Designing a minibinder for a Duganella PEP-CTERM protein

The target is a PEP-CTERM protein-sorting domain-containing protein from Duganella.

Target sequence: MKLKFIALAAMLAGSIATGAHAGTINGVTTPDIELKQNSSNPNYWTASFGNVPVNGAEGNFSDVFTFTPVLTSPSMASGAFVNFKLFGFGDLNSVTATLNGKSFTASASQPYLFTLDPVMLGAGPLTLTISGIVSSAGGSYGGNLNVLAVPEPETYGMMLGGLGLLGFMARRRKKN

Starting binder, the first parent sequence: LKKLLDFLEDQAKDEENKHNEGFIKIAKEAVDYYSGGEDNEEEEKEMIEILKEFFKKQKERNKFFLGLA

A model of the two together, with the target as the first chain:
Amino acid sequence: MKLKFIALAAMLAGSIATGAHAGTINGVTTPDIELKQNSSNPNYWTASFGNVPVNGAEGNFSDVFTFTPVLTSPSMASGAFVNFKLFGFGDLNSVTATLNGKSFTASASQPYLFTLDPVMLGAGPLTLTISGIVSSAGGSYGGNLNVLAVPEPETYGMMLGGLGLLGFMARRRKKN
Amino acid sequence: LKKLLDFLEDQAKDEENKHNEGFIKIAKEAVDYYSGGEDNEEEEKEMIEILKEFFKKQKERNKFFLGLA
């Protein structure tokens, strides 16, 4: 029987990453997930992530996903994932998740759906951590990220600085 | 189980779900991994409802992010 690779969840084979942003899925170091650039908007990126199954041994799990490329500018990001409730197998309990320290929340109407509403992130590595308790029957999850690179702040700063300078000069003339 | 797989295949055909291709593959892998268990029609229906809400949310977010560009 061919062992089904959890290729979408983690690329377990061949990843012996020791970098600061290497992922860890089911206790195994994993390569970065590649963000997919939108064909219509080059500043908009998406990725999918998941773990099928989370380590089947009972107890705590903590999975870390890392993404490439790193964020080169402040970016707006959102995400969602589903705790898969399937077929008399256990589900994941006490699930928590963060994207660069920003916490996902469980949907009040669907507690198996977790969401992170759009939030600003600073430049740097993009890291998603998902933790909880896996039952002896196992559990799984999957989701998506949305990332929008914000145009360089230097352009906005020059616009705001110019308006501020004009306002300062106008105020000075009034005073005189 | 078939209803859930059919639902996921229908979602994969929806052009508005192109950015969700990776998620759909992961969801299919989860179904396949657990397919040896006893089928439960109510759990299947519950999962489909959760996924409907997920896809609705993701479509709204995709429009939001595209609109900001």
């Amino acid at each position: 029987m061919k062992l089904k690779f959890i290729a979408l969840a983690a690329m377990l084979a061949g990843s012996i990453a020791t970098g600061a942003h290497a992922g860890t899925i089911n206790g195994v170091t994993t390569p970065d997930i590649e963000l997919k650039q939108n064909s219509s908007n080059p500043n908009y990126w998406t990725a999918s992530f998941g773990n099928v199954p989370v380590n089947g041994a009972e107890g705590n799990f903590s999975d870390v996903f890392t993404f490439t490329p790193v964020l080169t500018s402040p970016s707006m990001a959102s995400g969602a994932f589903v705790n898969f409730k399937l077929f008399g197998f256990g589900d994941l309990n006490s699930v928590t998740a963060t994207l660069n320290g920003k916490s996902f929340t469980a949907s009040a109407s669907q507690p198996y759906l977790f969401t992170l509403d759009p939030v600003m992130l600073g430049a740097g590595p993009l890291t998603l951590t998902i933790s909880g308790i896996v039952s002896s029957a196992g559990g799984s999850y999957g989701g998506n990220l949305n990332v929008l690179a914000v145009p360089e702040p230097e352009t906005y700063g020059m616009m705001l600085g110019g308006l501020g300078l004009l306002g300062f000069m106008a105020r000075r003339r009034k005073k005189n | 189980l078939k209803k859930l797989l059919d639902f996921l295949e229908d979602q994969a055909k929806d052009e508005e779900n192109k950015h969700n291709e990776g998620f759909i593959k992961i969801a299919k892998e989860a179904v396949d991994y657990y397919s040896g268990g006893e089928d439960n029609e109510e759990e299947e229906k519950e999962m489909i409802e959760i996924l409907k809400e997920f896809f609705k949310k993701q479509k709204e977010r995709n429009k939001f992010f595209l609109g900001l560009a």

Nothing here rests on binding measurements; every structure and outcome is a computed prediction.

Problem: Mutant 1 changes leucine 4 to tyrosine, glycine 22 to glutamine, isoleucine 26 to serine and alanine 27 to tryptophan. In the binder's second helix, Ile26 lies along target Ser48 to Gly50, and Ala27 meets target Phe84. What happens?

Solution: The set is predicted to be damaging and is dropped. The binder shifts, with Trp27 reaching target Leu12, Tyr141 and Gly142, and Ser26 hydrogen bonding to the backbone of target Met11. Binder Ala30 and Tyr33 lose their former contacts, perhaps because tryptophan needs too much room.

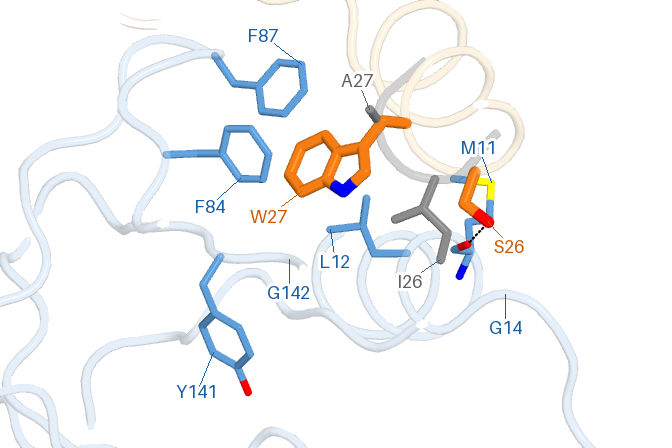
Isoleucine 26 to serine and alanine 27 to tryptophan, with the old binder overlaid on the new pose: old side chains gray, new ones orange, and target residues including Met11, Phe84 and Tyr141 blue. Each close-up shows one of several predicted models, with close polar atoms joined by dashes; the description keeps to bonds found in a majority of the models.

Problem: Mutant 2 changes leucine 1 to phenylalanine, alanine 27 to tyrosine and glycine 37 to glutamate. Leu1 touches target Phe87, Ala27 target Phe84, and Gly37 grazes target Phe89. How does it fare?

Solution: It is predicted to be damaging, so the parent sequence stays. Tyr27 still meets Phe84, but binder Ile26 leaves the target's Ser48 to Gly50 strand. A large ring at position 27 probably keeps the helix from seating closely.

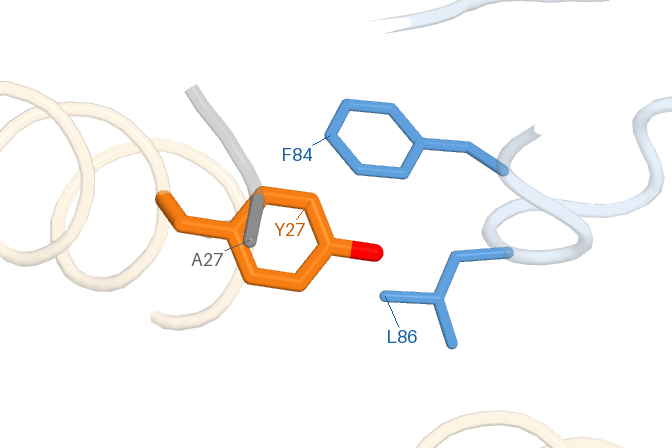
Alanine 27 to tyrosine, beside target Phe84 and Leu86.

Problem: Mutant 3 changes lysine 25 to tyrosine and glutamate 29 to phenylalanine in the second helix. Lys25 has no lasting target partner, and Glu29 grazes target Val52. What do rings do here?

Solution: They are predicted to be tolerated, with no clear change, and are not kept. Phe29 and binder Tyr33 settle against Val52, while Tyr25 finds no partner. Extra contact alone is apparently not enough.

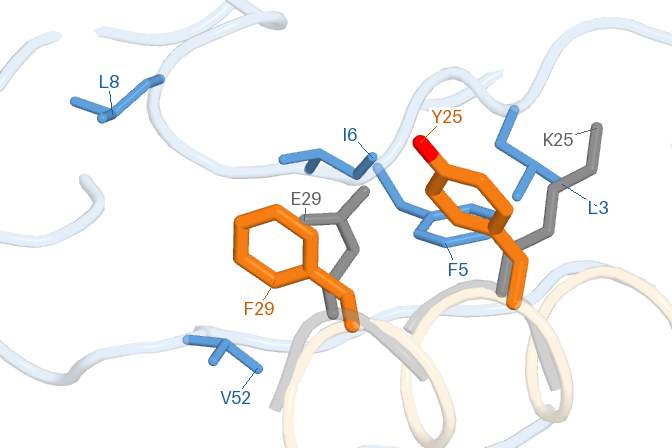
Lysine 25 to tyrosine and glutamate 29 to phenylalanine, with target Phe5, Leu8 and Val52.

Problem: Mutant 4 changes glutamate 29 to leucine, phenylalanine 54 to tryptophan and phenylalanine 65 to leucine. In the third helix, Phe54 rests on target Ala80, Val82 and Leu113, while Phe65 sits among target Tyr44, Met76, Ser78, Pro118 and Leu148. What follows?

Solution: The mutant is predicted to be severely damaging and is discarded. The pose moves, Leu29 meets target Leu8, Trp54 loses target Gly143 and Asn144, and Leu65 loses target Ala77, Ser78 and Leu148. Leucine may underfill its site, though no edit is isolated.

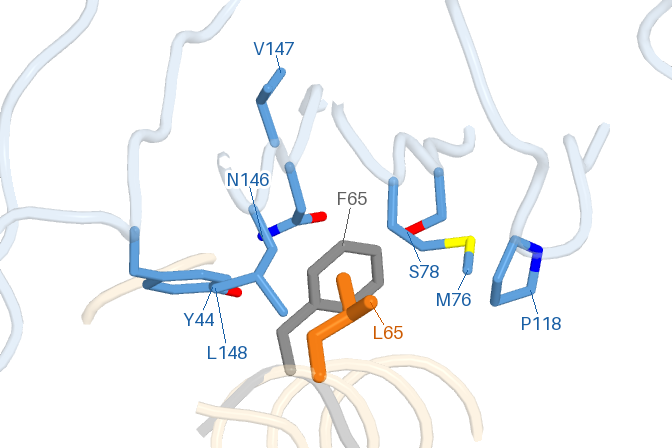
Phenylalanine 65 to leucine, among target Tyr44, Met76, Pro118 and Leu148.

Problem: Mutant 5 changes asparagine 20 to valine, glutamate 38 to lysine and leucine 68 to glutamine, all in loops. Asn20 hydrogen bonds to target Asn144, Glu38 brushes target Phe87, and Leu68 touches target Met76 and Leu148. What is the effect?

Solution: The combination is predicted to be advantageous and becomes the parent sequence. Val20 lies against Asn144, Lys38 remains peripheral, and Gln68 keeps only Leu148. The contacts, mostly losses, do not explain the gain.

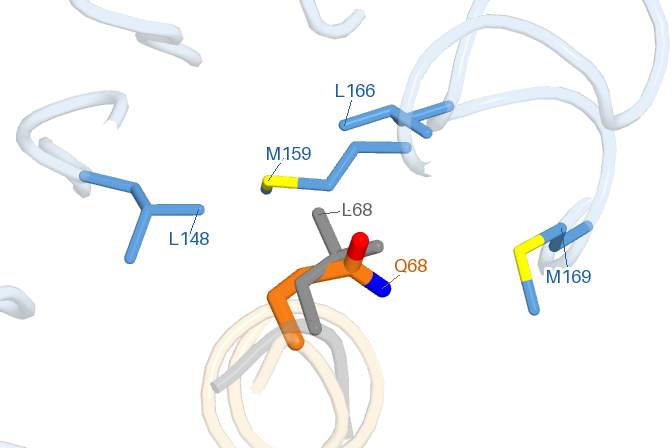
Leucine 68 to glutamine, with target Leu148, Met159 and Leu166, and the old binder overlaid on the new pose.

Problem: Mutant 6 changes tyrosine 34 to threonine and methionine 47 to tyrosine. Tyr34 contacts target Phe87 and Phe89, and Met47 meets Phe84 and Lys85 in the same target loop. How does it compare?

Solution: Predicted to be tolerated, it comes out about level and is set aside. Thr34 keeps Phe89, and Tyr47 touches target Phe84 and Leu86. This largely hydrophobic loop seems to accept several shapes.

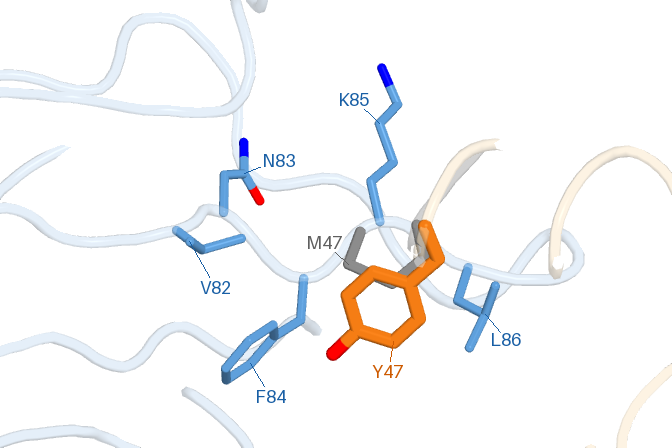
Methionine 47 to tyrosine, beside target Phe84, Lys85 and Leu86.

Problem: Mutant 7 changes glutamine 58 to threonine and asparagine 62 to valine. These third-helix amides hydrogen bond to target Asn146 and Tyr44, respectively. What results?

Solution: The pair is predicted to be damaging and is not kept. Both bonds vanish, as does the one from binder Arg61 to the backbone of target Gly79. Those losses are a likely cause, and beta-branched residues also tend to suit helices poorly.

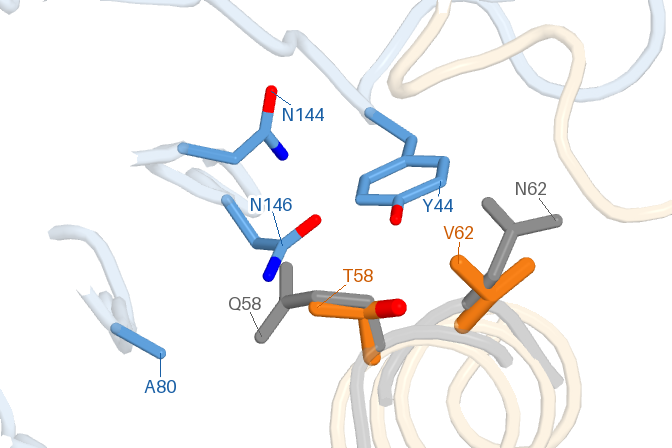
Glutamine 58 to threonine and asparagine 62 to valine, near target Tyr44 and Asn146.

Problem: Mutant 8 changes isoleucine 50 to threonine and alanine 69 to glutamine. Ile50, in the third helix, touches target Val82, Gln110 and Tyr112, while terminal Ala69 has no lasting contact. What do polar replacements do?

Solution: They are predicted to be advantageous, and both enter the parent sequence. Thr50 keeps Val82 and Tyr112, adds target Leu113 and hydrogen bonds to Gln110. Gln69 remains unengaged. Threonine's methyl and hydroxyl plausibly suit this partly polar patch, though the edit is not tested alone.

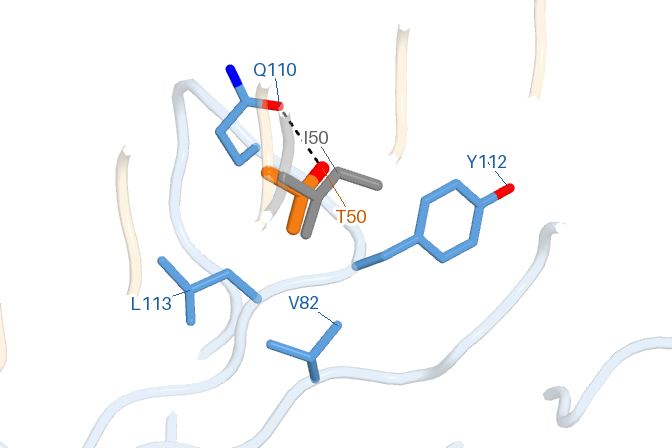
Isoleucine 50 to threonine, among target Val82, Gln110, Tyr112 and Leu113.

Problem: Mutant 9 changes glutamate 44 to proline, glutamate 53 to glutamine and leucine 66 to tyrosine, all in the third helix. Glu44 grazes target Leu86, Glu53 hydrogen bonds to target Ser107 and Ser109, and Leu66 leans on target Tyr44. What happens?

Solution: The edits are predicted to be damaging and are dropped. Gln53 loses both serine bonds, while Tyr66 adds target Asn38 and Ser40. Pro44 makes no lasting contact and, lacking a backbone amide hydrogen, may unsettle the helix.

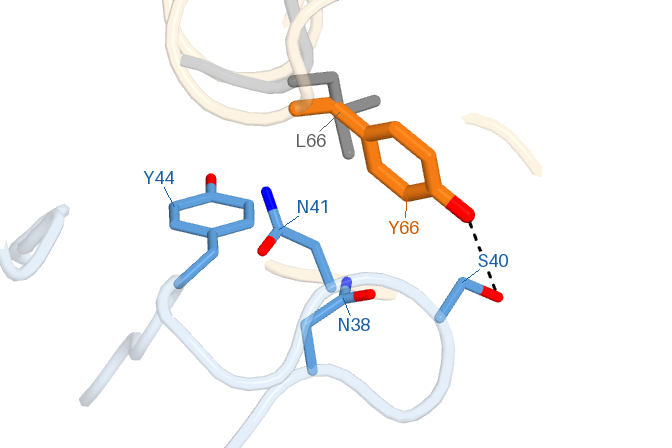
Leucine 66 to tyrosine, near target Asn38, Ser40 and Tyr44.

Problem: Mutant 10 changes histidine 19 to arginine and asparagine 62 to glycine. His19, in a loop, skims target Tyr44, Thr46 and Asn144, while Asn62 hydrogen bonds to that tyrosine. How does it fare?

Solution: The parent sequence stays, as the mutant is predicted to be damaging. Arg19 now bonds to Tyr44, but Gly62 hardly reaches it, and binder Arg61 again loses target Gly79. Together with mutant 7, this suggests that Asn62 helps position this end of the helix.

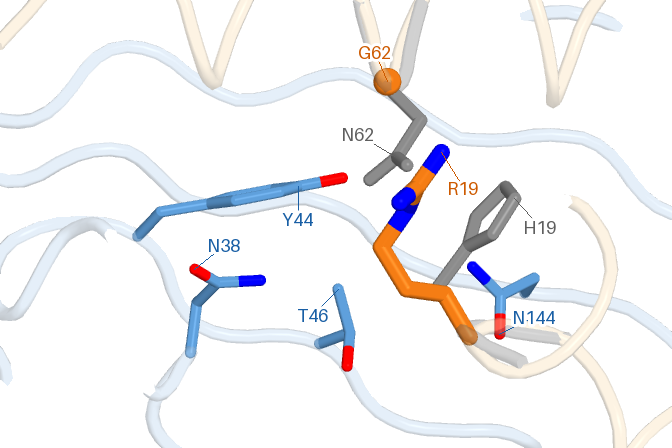
Histidine 19 to arginine and asparagine 62 to glycine, around target Tyr44 and Thr46.

Problem: Mutant 11 changes tyrosine 33 to glutamine and phenylalanine 65 to tryptophan. Tyr33 rests on target Pro53, and Phe65 occupies the site around target Met76 and Pro118. What is the outcome?

Solution: It is predicted to be damaging, and neither edit is kept. Gln33 retains Pro53 and adds target Val52 and Phe89. Trp65 bonds through its backbone to target Asn41 but loses target Ala77 and Ser78, while binder Phe64 leaves Met76 and Pro118. The larger ring may fit less snugly.

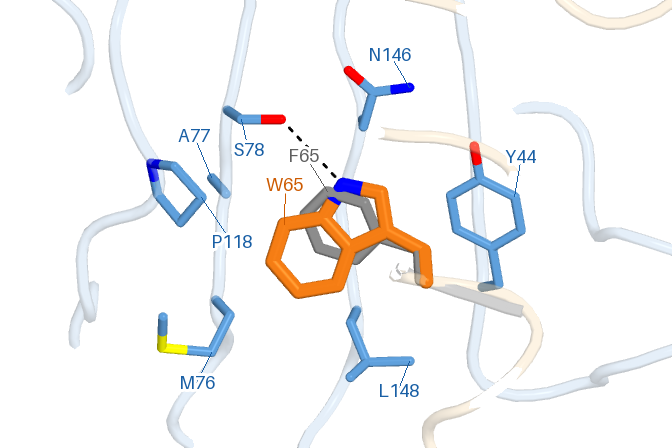
Phenylalanine 65 to tryptophan, among target Tyr44, Met76, Ser78 and Pro118.

Problem: Mutant 12 changes isoleucine 26 to histidine, glutamate 44 to isoleucine, arginine 61 to threonine and phenylalanine 65 to serine. Ile26 lies along target Ser48 to Gly50, and Phe65 beside target Met76. Arg61 forms a salt bridge with target Asp117 and bonds to the target backbone at Gly79 and Leu116. What follows?

Solution: Predicted to be damaging, the set is discarded. His26 loses Ser48, and Ile44 gains target Phe87. Thr61 touches only target Asn146, and Ser65 gives up most of the ring's contacts. Shortening these two well-connected side chains is the likeliest cost.

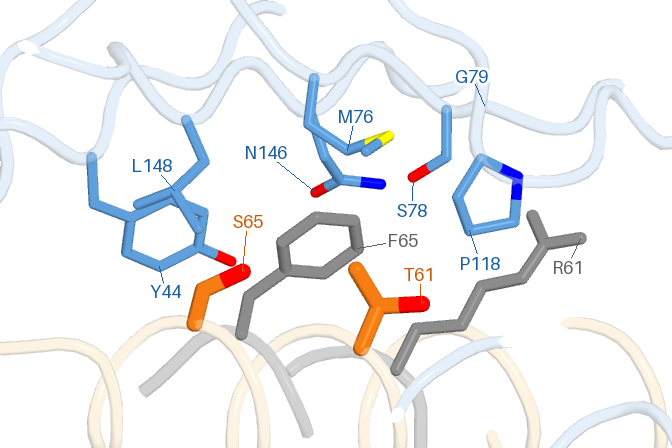
Arginine 61 to threonine and phenylalanine 65 to serine, with target Tyr44, Gly79 and Asn146.

Problem: Mutant 13 changes glutamate 29 to threonine, glutamate 49 to leucine and glutamate 53 to arginine. The first two graze target Val52 and Gln110, respectively, and Glu53 bonds to target Ser107 and Ser109. What does replacing these acids do?

Solution: It is predicted to be tolerated, making little difference, and the parent sequence stands. Thr29 meets target Phe5, Leu8 and Val52, Leu49 is unengaged, and Arg53 touches only Gln110. The serine bonds seem dispensable or compensated, so their loss alone may not explain mutant 9.

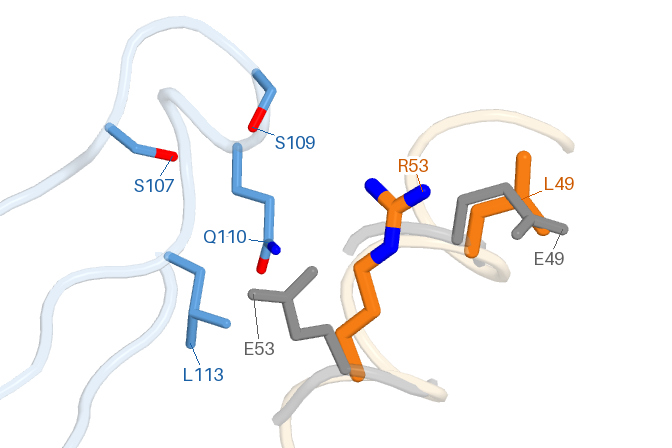
Glutamate 53 to arginine and glutamate 49 to leucine, near target Ser107, Ser109 and Gln110.

Problem: Mutant 14 changes tyrosine 34 to alanine, glutamate 43 to alanine and leucine 66 to glutamate. Tyr34 contacts target Phe87 and Phe89, Glu43 brushes target Leu86, and Leu66 touches target Tyr44. How does it compare?

Solution: The trio is predicted to be tolerated, essentially neutral, and is not adopted. Ala34 meets Leu86 and Phe89, while Glu66 keeps Tyr44 and hydrogen bonds to target Asn38. As in mutant 6, position 34 appears not to need a ring.

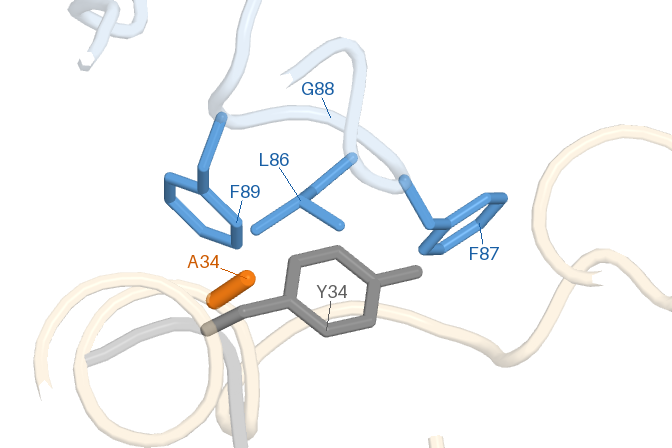
Tyrosine 34 to alanine, beside target Leu86, Phe87 and Phe89.

Problem: Mutant 15 changes histidine 19 to proline, alanine 30 to isoleucine, glycine 37 to alanine and leucine 66 to glutamate. Ala30, in the second helix, touches target Val52 and Phe84, Leu66 meets target Tyr44, and the two loop residues make little or no contact. What results?

Solution: The set is predicted to be advantageous and becomes the parent sequence. Ile30 extends to target Ser140 and Tyr141, Ala37 reaches target Phe89, and Glu66 again bonds to target Asn38. Isoleucine plausibly fills spare hydrophobic space, and proline and alanine may stiffen the loops, but the credit cannot be divided.

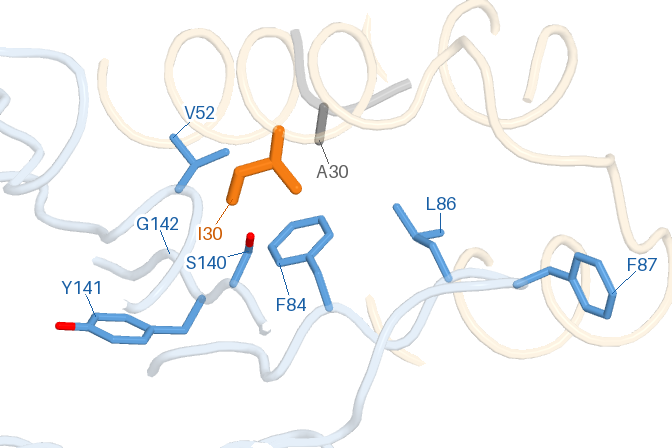
Alanine 30 to isoleucine, among target Val52, Phe84, Ser140 and Tyr141.

Problem: Mutant 16 changes alanine 37 to glutamate, glutamate 43 to aspartate, glutamate 49 to phenylalanine and arginine 61 to leucine. Ala37 touches target Phe89, Glu43 bonds to the backbone of target Phe87, and Arg61 engages target Gly79, Leu116 and Asp117. What is the effect?

Solution: The mutant is predicted to be damaging and is dropped. Glu37 keeps Phe89 and Phe49 meets target Gln110, but Asp43 loses the backbone bond, and Leu61 merely rests against target Ser78 and Pro118. As in mutant 12, losing arginine's polar network probably matters.

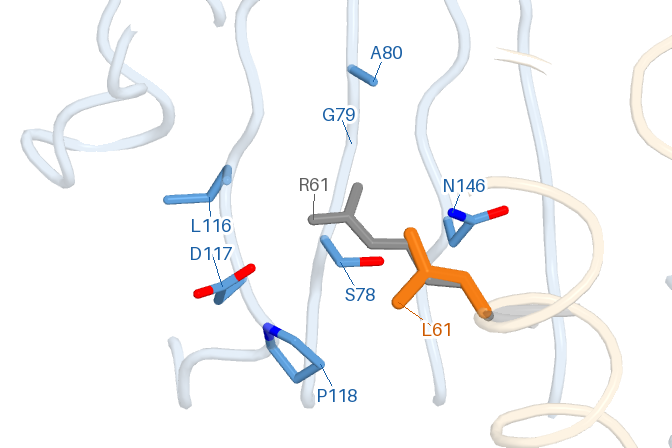
Arginine 61 to leucine, near target Gly79, Leu116 and Asp117.

The best design overall is mutant 15, which also carries the edits of mutants 5 and 8 and is predicted to be far better than the start.

Final sequence: LKKLLDFLEDQAKDEENKPVEGFIKIAKEIVDYYSGAKDNEEEEKEMIETLKEFFKKQKERNKFFEGQQ

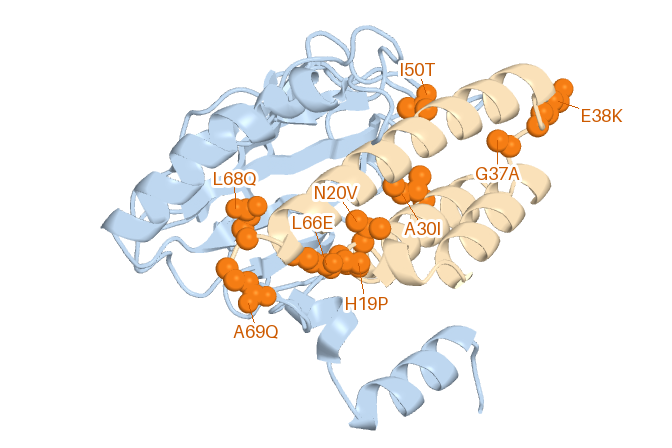
The final complex, with the target pale blue, the binder pale orange and side chains that differ from the start as orange spheres.

The predictions favor a binder that covers target Val52, Val82 and Phe84 with hydrophobic side chains: Phe23, Ile30, Met47, Leu51 and Phe54, alongside Ile26 and a small Ala27. They favor a small polar Thr50 beside target Gln110. Further along the third helix, they favor Arg61 for target Asp117 and the nearby backbone, the amides Gln58 and Asn62 for target Asn146 and Tyr44, and Phe65 between target Met76, Pro118 and Leu148. Binder position 34 appears permissive.

Because the edits come in groups, each preference is an inference. With that caution, the predictions argue against large rings at binder position 27, proline in the third helix, removing the polar bonds at 61 and 62, and either shrinking or enlarging the phenylalanine at 65.